# Reading a minibinder interface on a DUF4242 protein

A phenylalanine, set on a strand just after two aspartates, marks this site on the DUF4242 domain-containing protein from Rhodobacterales. Nonpolar strand residues and several charged side chains make up much of the remaining surface, which a 78-residue minibinder meets mainly through its first helix.

Target sequence: MARKTFLAIHTYKSELAKKNTFESLKNTVRTDYEWADRWNFPKVQCIATWVGTDDFFFCHWEAETEEDIMTTLTENGLDENLITVAYPIIMHINKNECSGRDPYQVWADVKV

Starting binder: MSKREEREALIFLRYAYTLFRRAIEEDDDDDEVSEEDIEEFIEEAEEFLEERGIPPDTDQFDYAEMVEHLRELYRRRR

Predicted starting complex, target first:
């Protein structure tokens, strides 16, 4: 099965959940290499995370389905503190991976 | 309502809470956000959850904590 790109929106169930998440991650992930290894599973991997100063953080996931992402979060205990929805991405542009394609052609190919 | 739709609704509520909290925090003169505005937000949030069948004591979002936090932020301005 082909993997798809997802953008996950994560937020916290409570202020306590936010504190617990930061404390847990700080205690278990000391480097970004450790972060990358933590979220690299056979069917699901997190490629990037963007953590803002507010109550949200966003993640680039590669997975076959949103359910695979949600199952992975649950199996790793993150579901206790986070509320997550992942949206399939039909186009993303990385300036280091340009190919000269029309980035909006994908919209012509997708039916609503 | 599906579980996914419930999560989307809760994310929206969290976002609305974040915006309102920032409005309280950025109200440097303490004259733009009133106690009535806070209570109206709380009432609207409760109605939003009720319309969607999400109980306020769900383990998927600590609604009571949100309410207490907003009220405390307002009180600390005084």

Every structure and binding outcome here is computed, not measured. Substitutions are always in the binder.

## Arg21Lys/Gln60Glu/His69Asn

Q: Binder Arg21 forms salt bridges with target Glu15 and Asp55, Gln60 grazes target Lys13 and Ile83, and His69 rests against target Glu15. Would Arg21Lys/Gln60Glu/His69Asn outcompete the starting design?

A: Yes, it is predicted to, and all three substitutions carry forward. Lys21 keeps the bridges, Asn69 only brushes Glu15, and loop residue Glu60 pairs with Lys13. That added charge pair may help, though it is not tested alone.

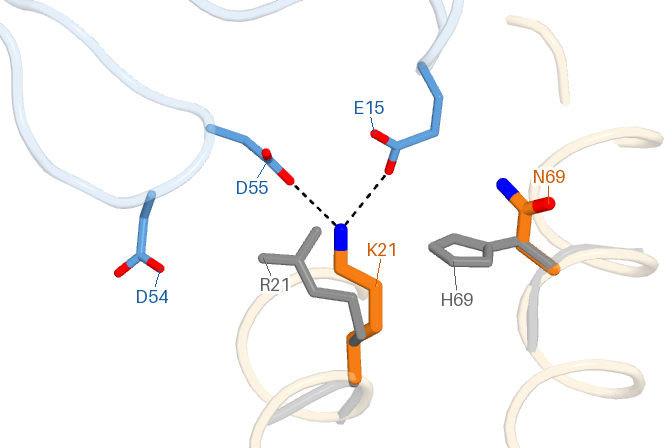
Arg21Lys and His69Asn near target Glu15, Asp54 and Asp55, with old side chains gray, new ones orange and target residues blue. Only one of the repeated predictions is pictured each time, with dashes for its possible hydrogen bonds; the text counts only contacts that most of the models share.

## Arg4Met/Leu10Phe

Q: In helix 1, Arg4 bridges to target Glu66 and hydrogen-bonds to the target's Ala86 backbone, while Leu10 touches target Ile83. If we introduce Arg4Met/Leu10Phe, does binding go down?

A: Yes, predicted binding drops. Phe10 still touches Ile83, but Met4 moves onto target Tyr87. Methionine cannot reproduce arginine's polar bonds, which may explain the loss.

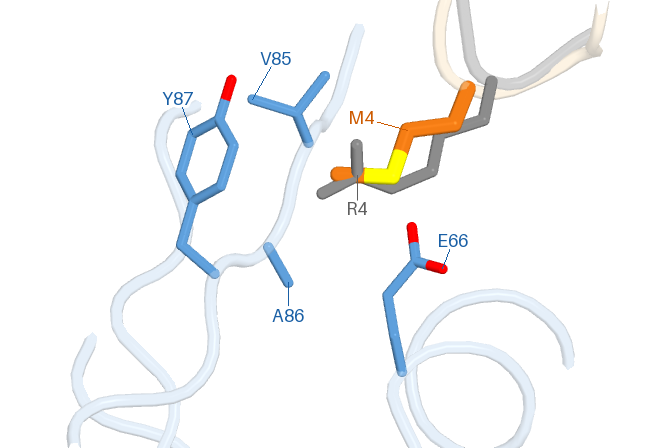
Arg4Met beside target Glu66, Ala86 and Tyr87.

## Arg4Ile/Arg14Met/Glu60Asp

Q: Binder Arg4 pairs with target Glu66, Arg14 with target Glu15 and Asp55, and Glu60 with target Lys13. Imagine the best design so far with Arg4Ile/Arg14Met/Glu60Asp. How would affinity compare?

A: Predicted affinity is far lower, and no reliable bound arrangement emerges. Removing two positive charges from opposite an acidic surface is a plausible cause.

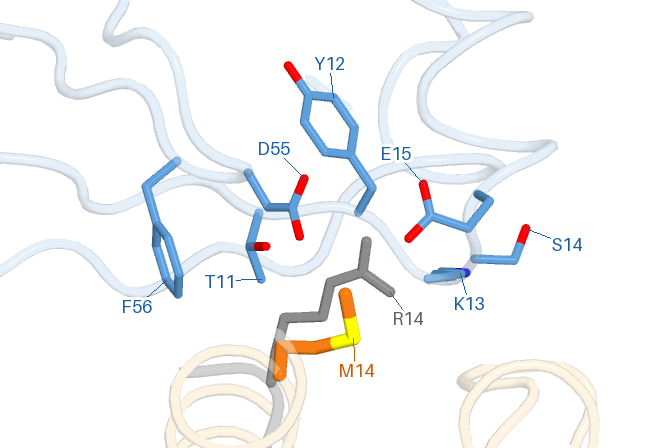
Arg14Met, laid onto the earlier design's pose, near target Thr11, Glu15 and Asp55.

## Ile11Val/Tyr15Met

Q: Midway along helix 1, Ile11 lies against target Ile83, Thr84 and Val85, and Tyr15 against target Phe56. If the best design so far acquires Ile11Val/Tyr15Met, which way would binding move?

A: Upward, by prediction, and both substitutions are kept. The old packing persists, both new residues reach target Ile9, and Val11 also meets target Thr11. Slimmer nonpolar side chains may let the helix settle closer to the strands.

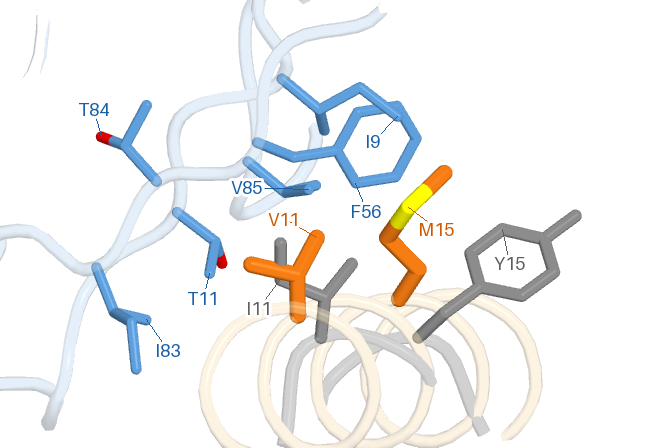
Ile11Val and Tyr15Met against target Ile9, Phe56, Ile83 and Val85.

## Arg4Asn/Glu8Gln

Q: Binder Arg4 engages target Glu66 and Ala86. One turn along, Glu8 touches target Val85 and hydrogen-bonds to target Tyr87. Does Arg4Asn/Glu8Gln give better affinity than the best design so far?

A: No, computed affinity is far poorer, and the binder cannot be placed with confidence. Neutral amides form no salt bridges, and asparagine is probably too short to reach arginine's partners.

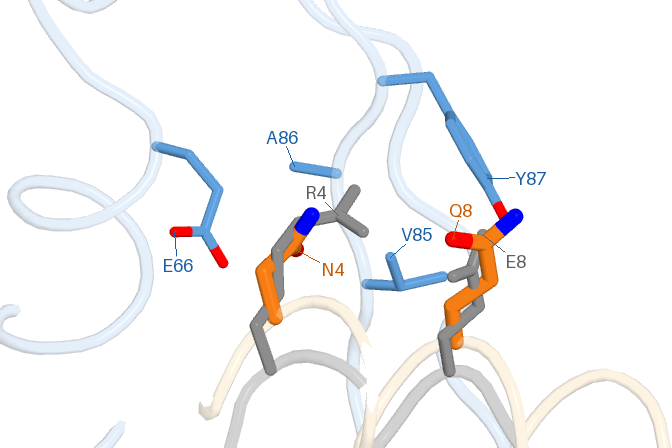
Arg4Asn and Glu8Gln near target Glu66 and Tyr87.

## Glu8Lys/Asp62Asn

Q: Binder Glu8 bonds to target Tyr87, and loop residue Asp62 shares a backbone hydrogen bond with target Lys13. Is the Glu8Lys/Asp62Asn mutant going to bind worse?

A: Yes, far worse in the prediction, with no dependable placement. Lysine cannot accept a hydrogen bond from tyrosine as glutamate can, although Asp62Asn may also contribute.

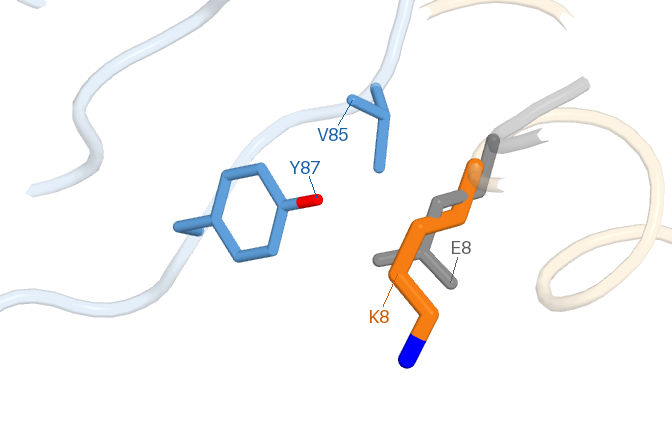
Glu8Lys beside target Val85 and Tyr87.

## Val11Ala/Thr18Ile

Q: Binder Val11 nestles among the target's strands, and Thr18 touches target Asp54 and Asp55. Would Val11Ala/Thr18Ile outcompete the best design so far?

A: No, it is expected to lose heavily, and its position on the target is uncertain. Alanine may leave a gap in the nonpolar center, while isoleucine puts an oily group beside acids.

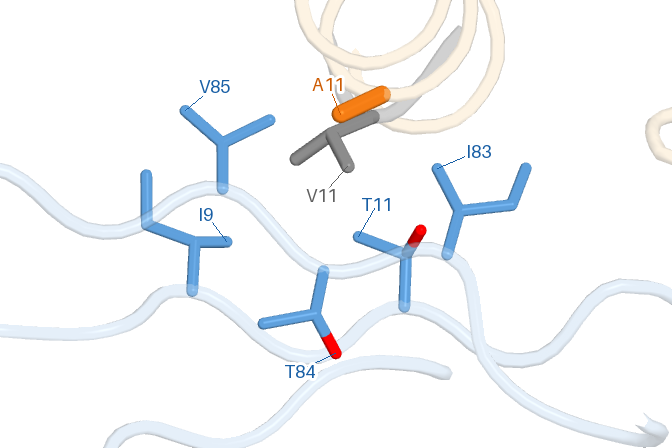
Val11Ala among target Ile9, Thr11, Ile83 and Val85.

## Phe12Leu/Arg14Lys/Tyr17Leu

Q: Binder Arg14 bridges to target Glu15 and Asp55 and bonds to the target's Tyr12 backbone. Its helix neighbors Phe12 and Tyr17 only skim the target. Does binding fall with Phe12Leu/Arg14Lys/Tyr17Leu?

A: Yes, modelled binding falls. Lys14 keeps the backbone bond but loses the salt bridges, and neither leucine makes lasting contact. Arginine's broad charged tip may serve several partners better than lysine's amine.

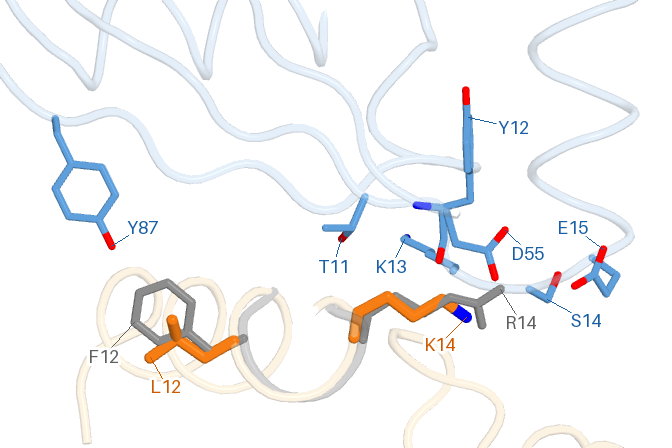
Arg14Lys and Phe12Leu with target Tyr12, Glu15, Asp55 and Tyr87.

## Arg7Tyr/Arg14Glu

Q: In helix 1, Arg7 contacts the target's Glu66, Met70, Ile83 and Thr84 backbone, while Arg14 pairs with target Glu15 and Asp55. How would affinity compare after Arg7Tyr/Arg14Glu?

A: It is predicted to be much lower. Tyr7 retains only the packing against Met70 and Ile83, and Glu14 sits close to the like-charged Asp55. Lost salt bridges and added repulsion probably combine.

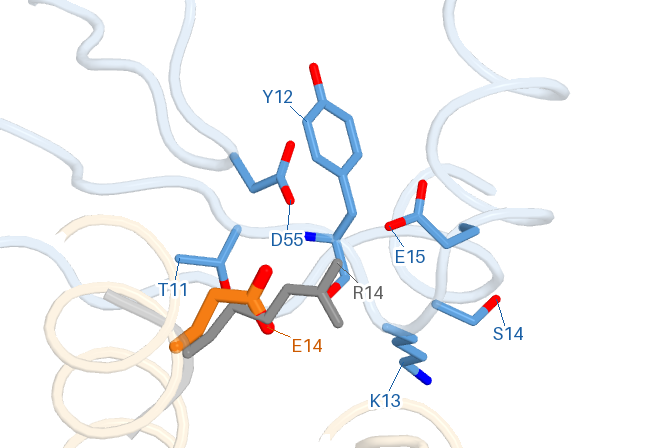
Arg14Glu near target Thr11, Glu15 and Asp55.

## Glu8Met/Glu60Asp

Q: Binder Glu8 contacts target Val85 and Tyr87, and Glu60 pairs with target Lys13. In which direction would Glu8Met/Glu60Asp move binding?

A: Sharply downward, the prediction says. Asp60 keeps its bridge, whereas Met8 holds Val85 but loses Tyr87. Binder Arg14 also releases target Glu15. The missing hydrogen bond to tyrosine is a likely contributor.

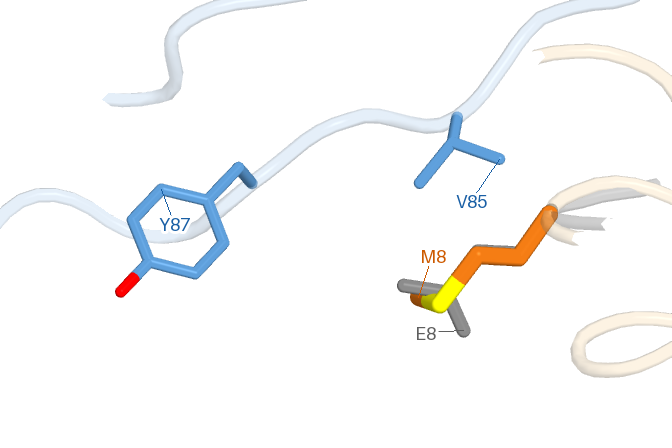
Glu8Met beside target Val85 and Tyr87.

## Thr18Asp/Phe61Leu/Glu65Ser

Q: Binder Thr18 touches target Asp54 and Asp55, Phe61 grazes target Lys13, and Glu65 in helix 3 contacts target Ser14 and Glu15. Will Thr18Asp/Phe61Leu/Glu65Ser bind worse?

A: Yes, it is computed to bind worse. Leu61 settles against Lys13, but Ser65 disengages and Asp18 brings negative charge next to Asp55. Either the repulsion or the lost contacts could be responsible.

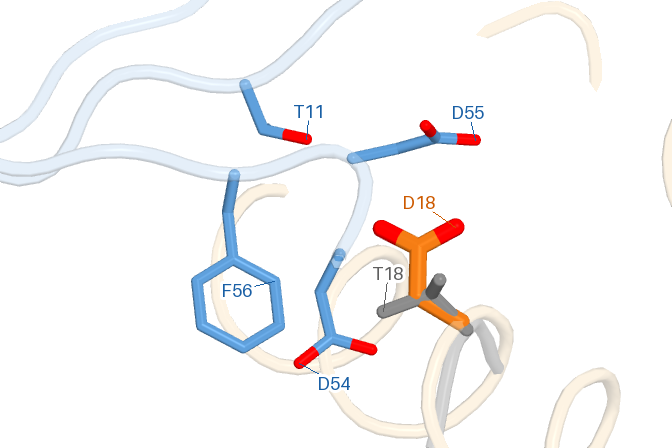
Thr18Asp near target Asp54, Asp55 and Phe56.

## Thr18Ser/Asp28Glu

Q: Binder Thr18 lies against target Asp54 and Asp55, while loop residue Asp28 has no regular target partner. Would Thr18Ser/Asp28Glu outcompete the best design so far?

A: Yes, by prediction it would, so both substitutions carry forward. Ser18 hydrogen-bonds to the Asp55 backbone and touches target Phe56, and Glu28 stays unengaged. The smaller serine may fit this loop better, offsetting lost bonds to target Lys13 and Glu15.

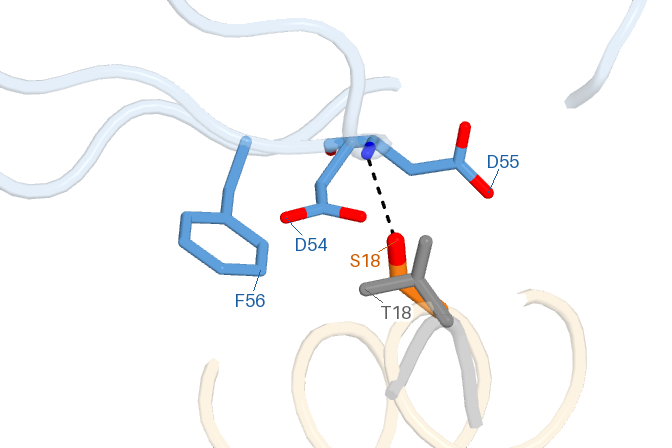
Thr18Ser beside target Asp54, Asp55 and Phe56.

## Arg7Lys/Glu8Asp

Q: Binder Arg7 bonds to target Glu66 and Thr84, and Glu8 contacts target Val85 and Tyr87. Does Arg7Lys/Glu8Asp improve affinity?

A: No, predicted affinity is far poorer. Lys7 lies against target Ile83 and Val85 without arginine's polar bonds, and Asp8 keeps the Tyr87 hydrogen bond but loses its packing. The charges are unchanged, so reach and shape appear to matter.

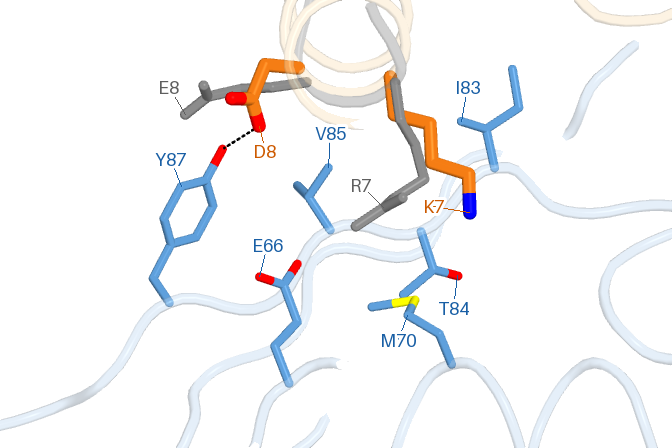
Arg7Lys and Glu8Asp near target Glu66, Thr84, Val85 and Tyr87.

## Arg7Ala/Met15Trp/Lys21Arg

Q: Binder Arg7 pairs with target Glu66, Met15 covers target Ile9 and Phe56, and Lys21 bridges to target Glu15 and Asp55. If we introduce Arg7Ala/Met15Trp/Lys21Arg, does binding go down?

A: Yes, computed binding drops steeply, leaving no trustworthy complex. Arg21 is accommodated in the starting design, so suspicion falls on the truncated Arg7 or the bulky tryptophan.

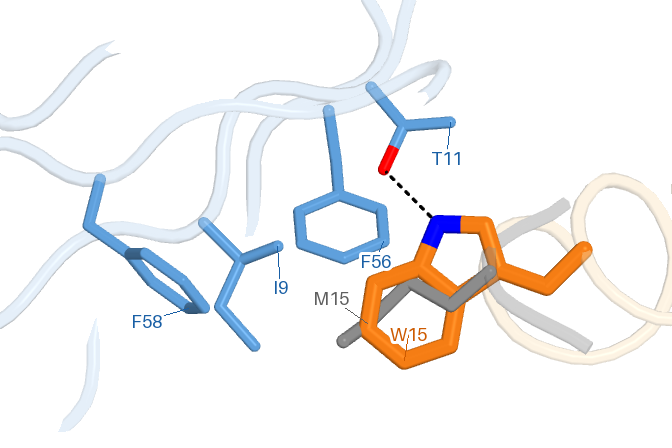
Met15Trp near target Ile9, Thr11, Phe56 and Phe58.

## Phe12Ala/Asp59Glu

Q: Binder Phe12 brushes target Ile9 and Tyr87, and loop residue Asp59 grazes target Lys13. Imagine changing only Phe12Ala/Asp59Glu. How would affinity compare?

A: Predicted affinity is roughly unchanged, and the mutant is not adopted. Ala12 makes no lasting contact and Glu59 still only grazes Lys13, suggesting that both positions are peripheral.

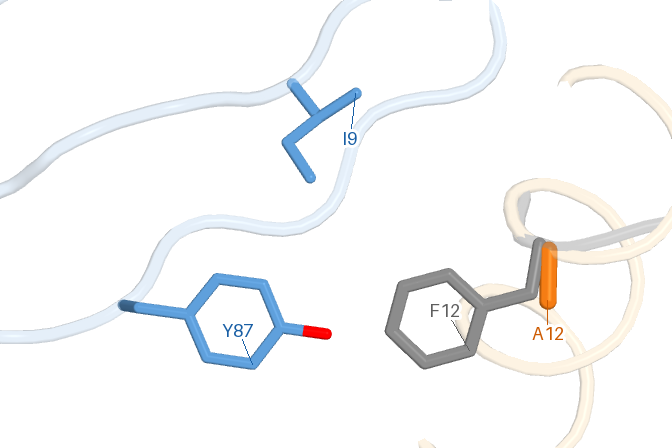
Phe12Ala near target Ile9 and Tyr87.

## Ser34Thr/Phe48Tyr

Q: Neither Ser34, in a binder loop, nor Phe48, in helix 2, consistently touches the target. If the best design so far acquires Ser34Thr/Phe48Tyr, where would binding move?

A: Upward in the prediction, and both substitutions are retained. The new residues stay off the interface, although binder Arg14 regains its bridge to target Glu15 and adds packing against target Tyr12 and Asp55. Direct contacts do not explain this gain.

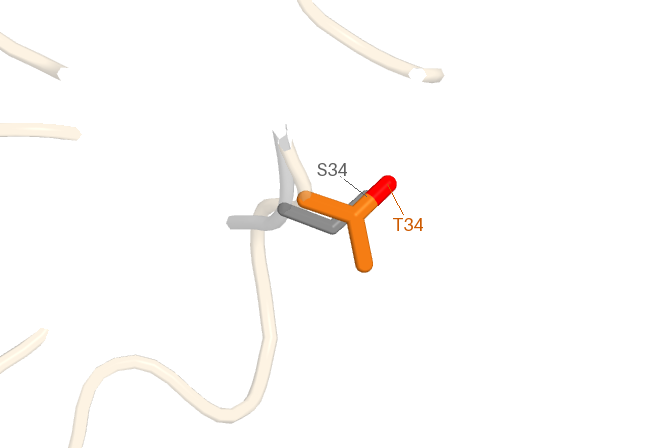
Ser34Thr, with no target residue close enough to draw.

## Arg14Asp/Asp59Glu

Q: Binder Arg14 bonds to the target's Tyr12 and Lys13 backbone and its Glu15 and Asp55 side chains, while Asp59 skims target Lys13. Does Arg14Asp/Asp59Glu give better affinity?

A: No, modelled affinity is poorer. Asp14 hydrogen-bonds to target Thr11 and Tyr12 but forms no salt bridges. Glu59 remains marginal, as in the earlier neutral mutant, so the charge reversal is the likelier cause.

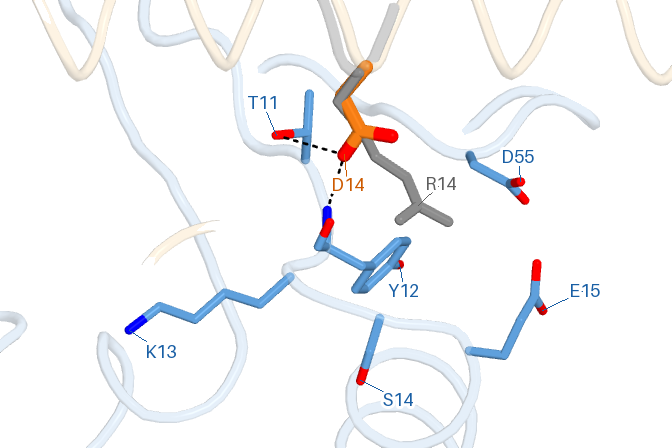
Arg14Asp among target Thr11, Tyr12, Glu15 and Asp55.

## Arg4Ala/Arg7Gln

Q: Binder Arg4 and Arg7 both pair with target Glu66, and bond to the target backbone at Ala86 and Thr84, respectively. Is Arg4Ala/Arg7Gln going to bind worse?

A: Yes, it is predicted to bind far worse. Ala4 loses touch with the target, and Gln7 merely rests on target Ile83. This end of the helix has probably lost its polar anchor.

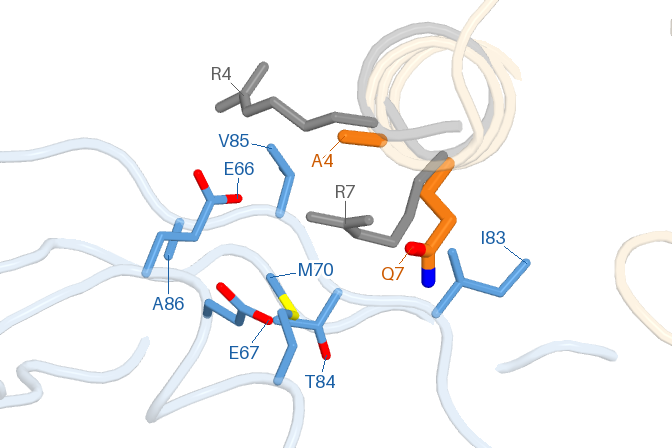
Arg4Ala and Arg7Gln near target Glu66, Ile83, Thr84 and Ala86.

## What this target wants from a binder

The best design overall carries Ile11Val/Tyr15Met/Thr18Ser/Arg21Lys/Asp28Glu/Ser34Thr/Phe48Tyr/Gln60Glu/His69Asn and is predicted to bind far better than the start, with a confidently modelled interface.

Final binder: MSKREEREALVFLRMAYSLFKRAIEEDEDDDEVTEEDIEEFIEEAEEYLEERGIPPDTDEFDYAEMVENLRELYRRRR

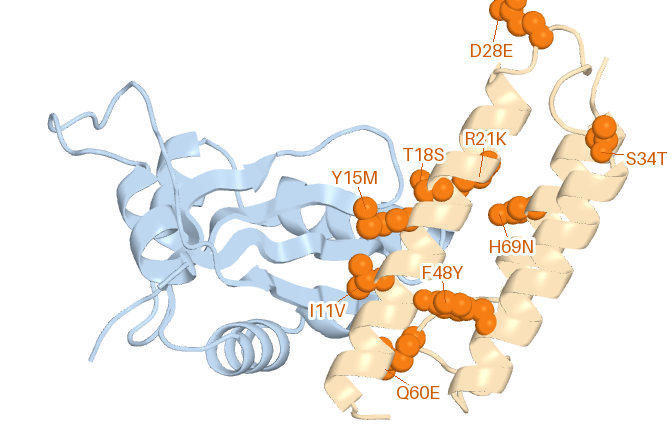
The final complex, with the target pale blue, the binder pale orange and side chains that differ from the start as orange spheres.

The predictions favor a first helix with a compact nonpolar center and charged anchors around it. Binder Val11 and Met15, flanked by Leu10 and Leu19, cover target Ile9, Phe56, Ile83 and Val85. Arginines at binder positions 4 and 7 hold target Glu66 and the nearby strand backbone, and glutamate at position 8 reaches target Tyr87.

Farther along, binder Arg14, Lys21 and Arg22 complement the acidic patch of target Glu15, Asp54 and Asp55, where a small, neutral serine suits position 18. Binder Glu60, Asp62 and Glu65 add support along target Lys13 to Glu15.

Because the substitutions come in groups, these individual preferences are inferences. The predictions disfavor mutants that replace binder Arg4, Arg7, Glu8 or Arg14, including those with charge-preserving swaps. They also suggest avoiding alanine at position 11, tryptophan at 15, isoleucine at 18, and acids at 14 or 18, which face the target's own negative charge.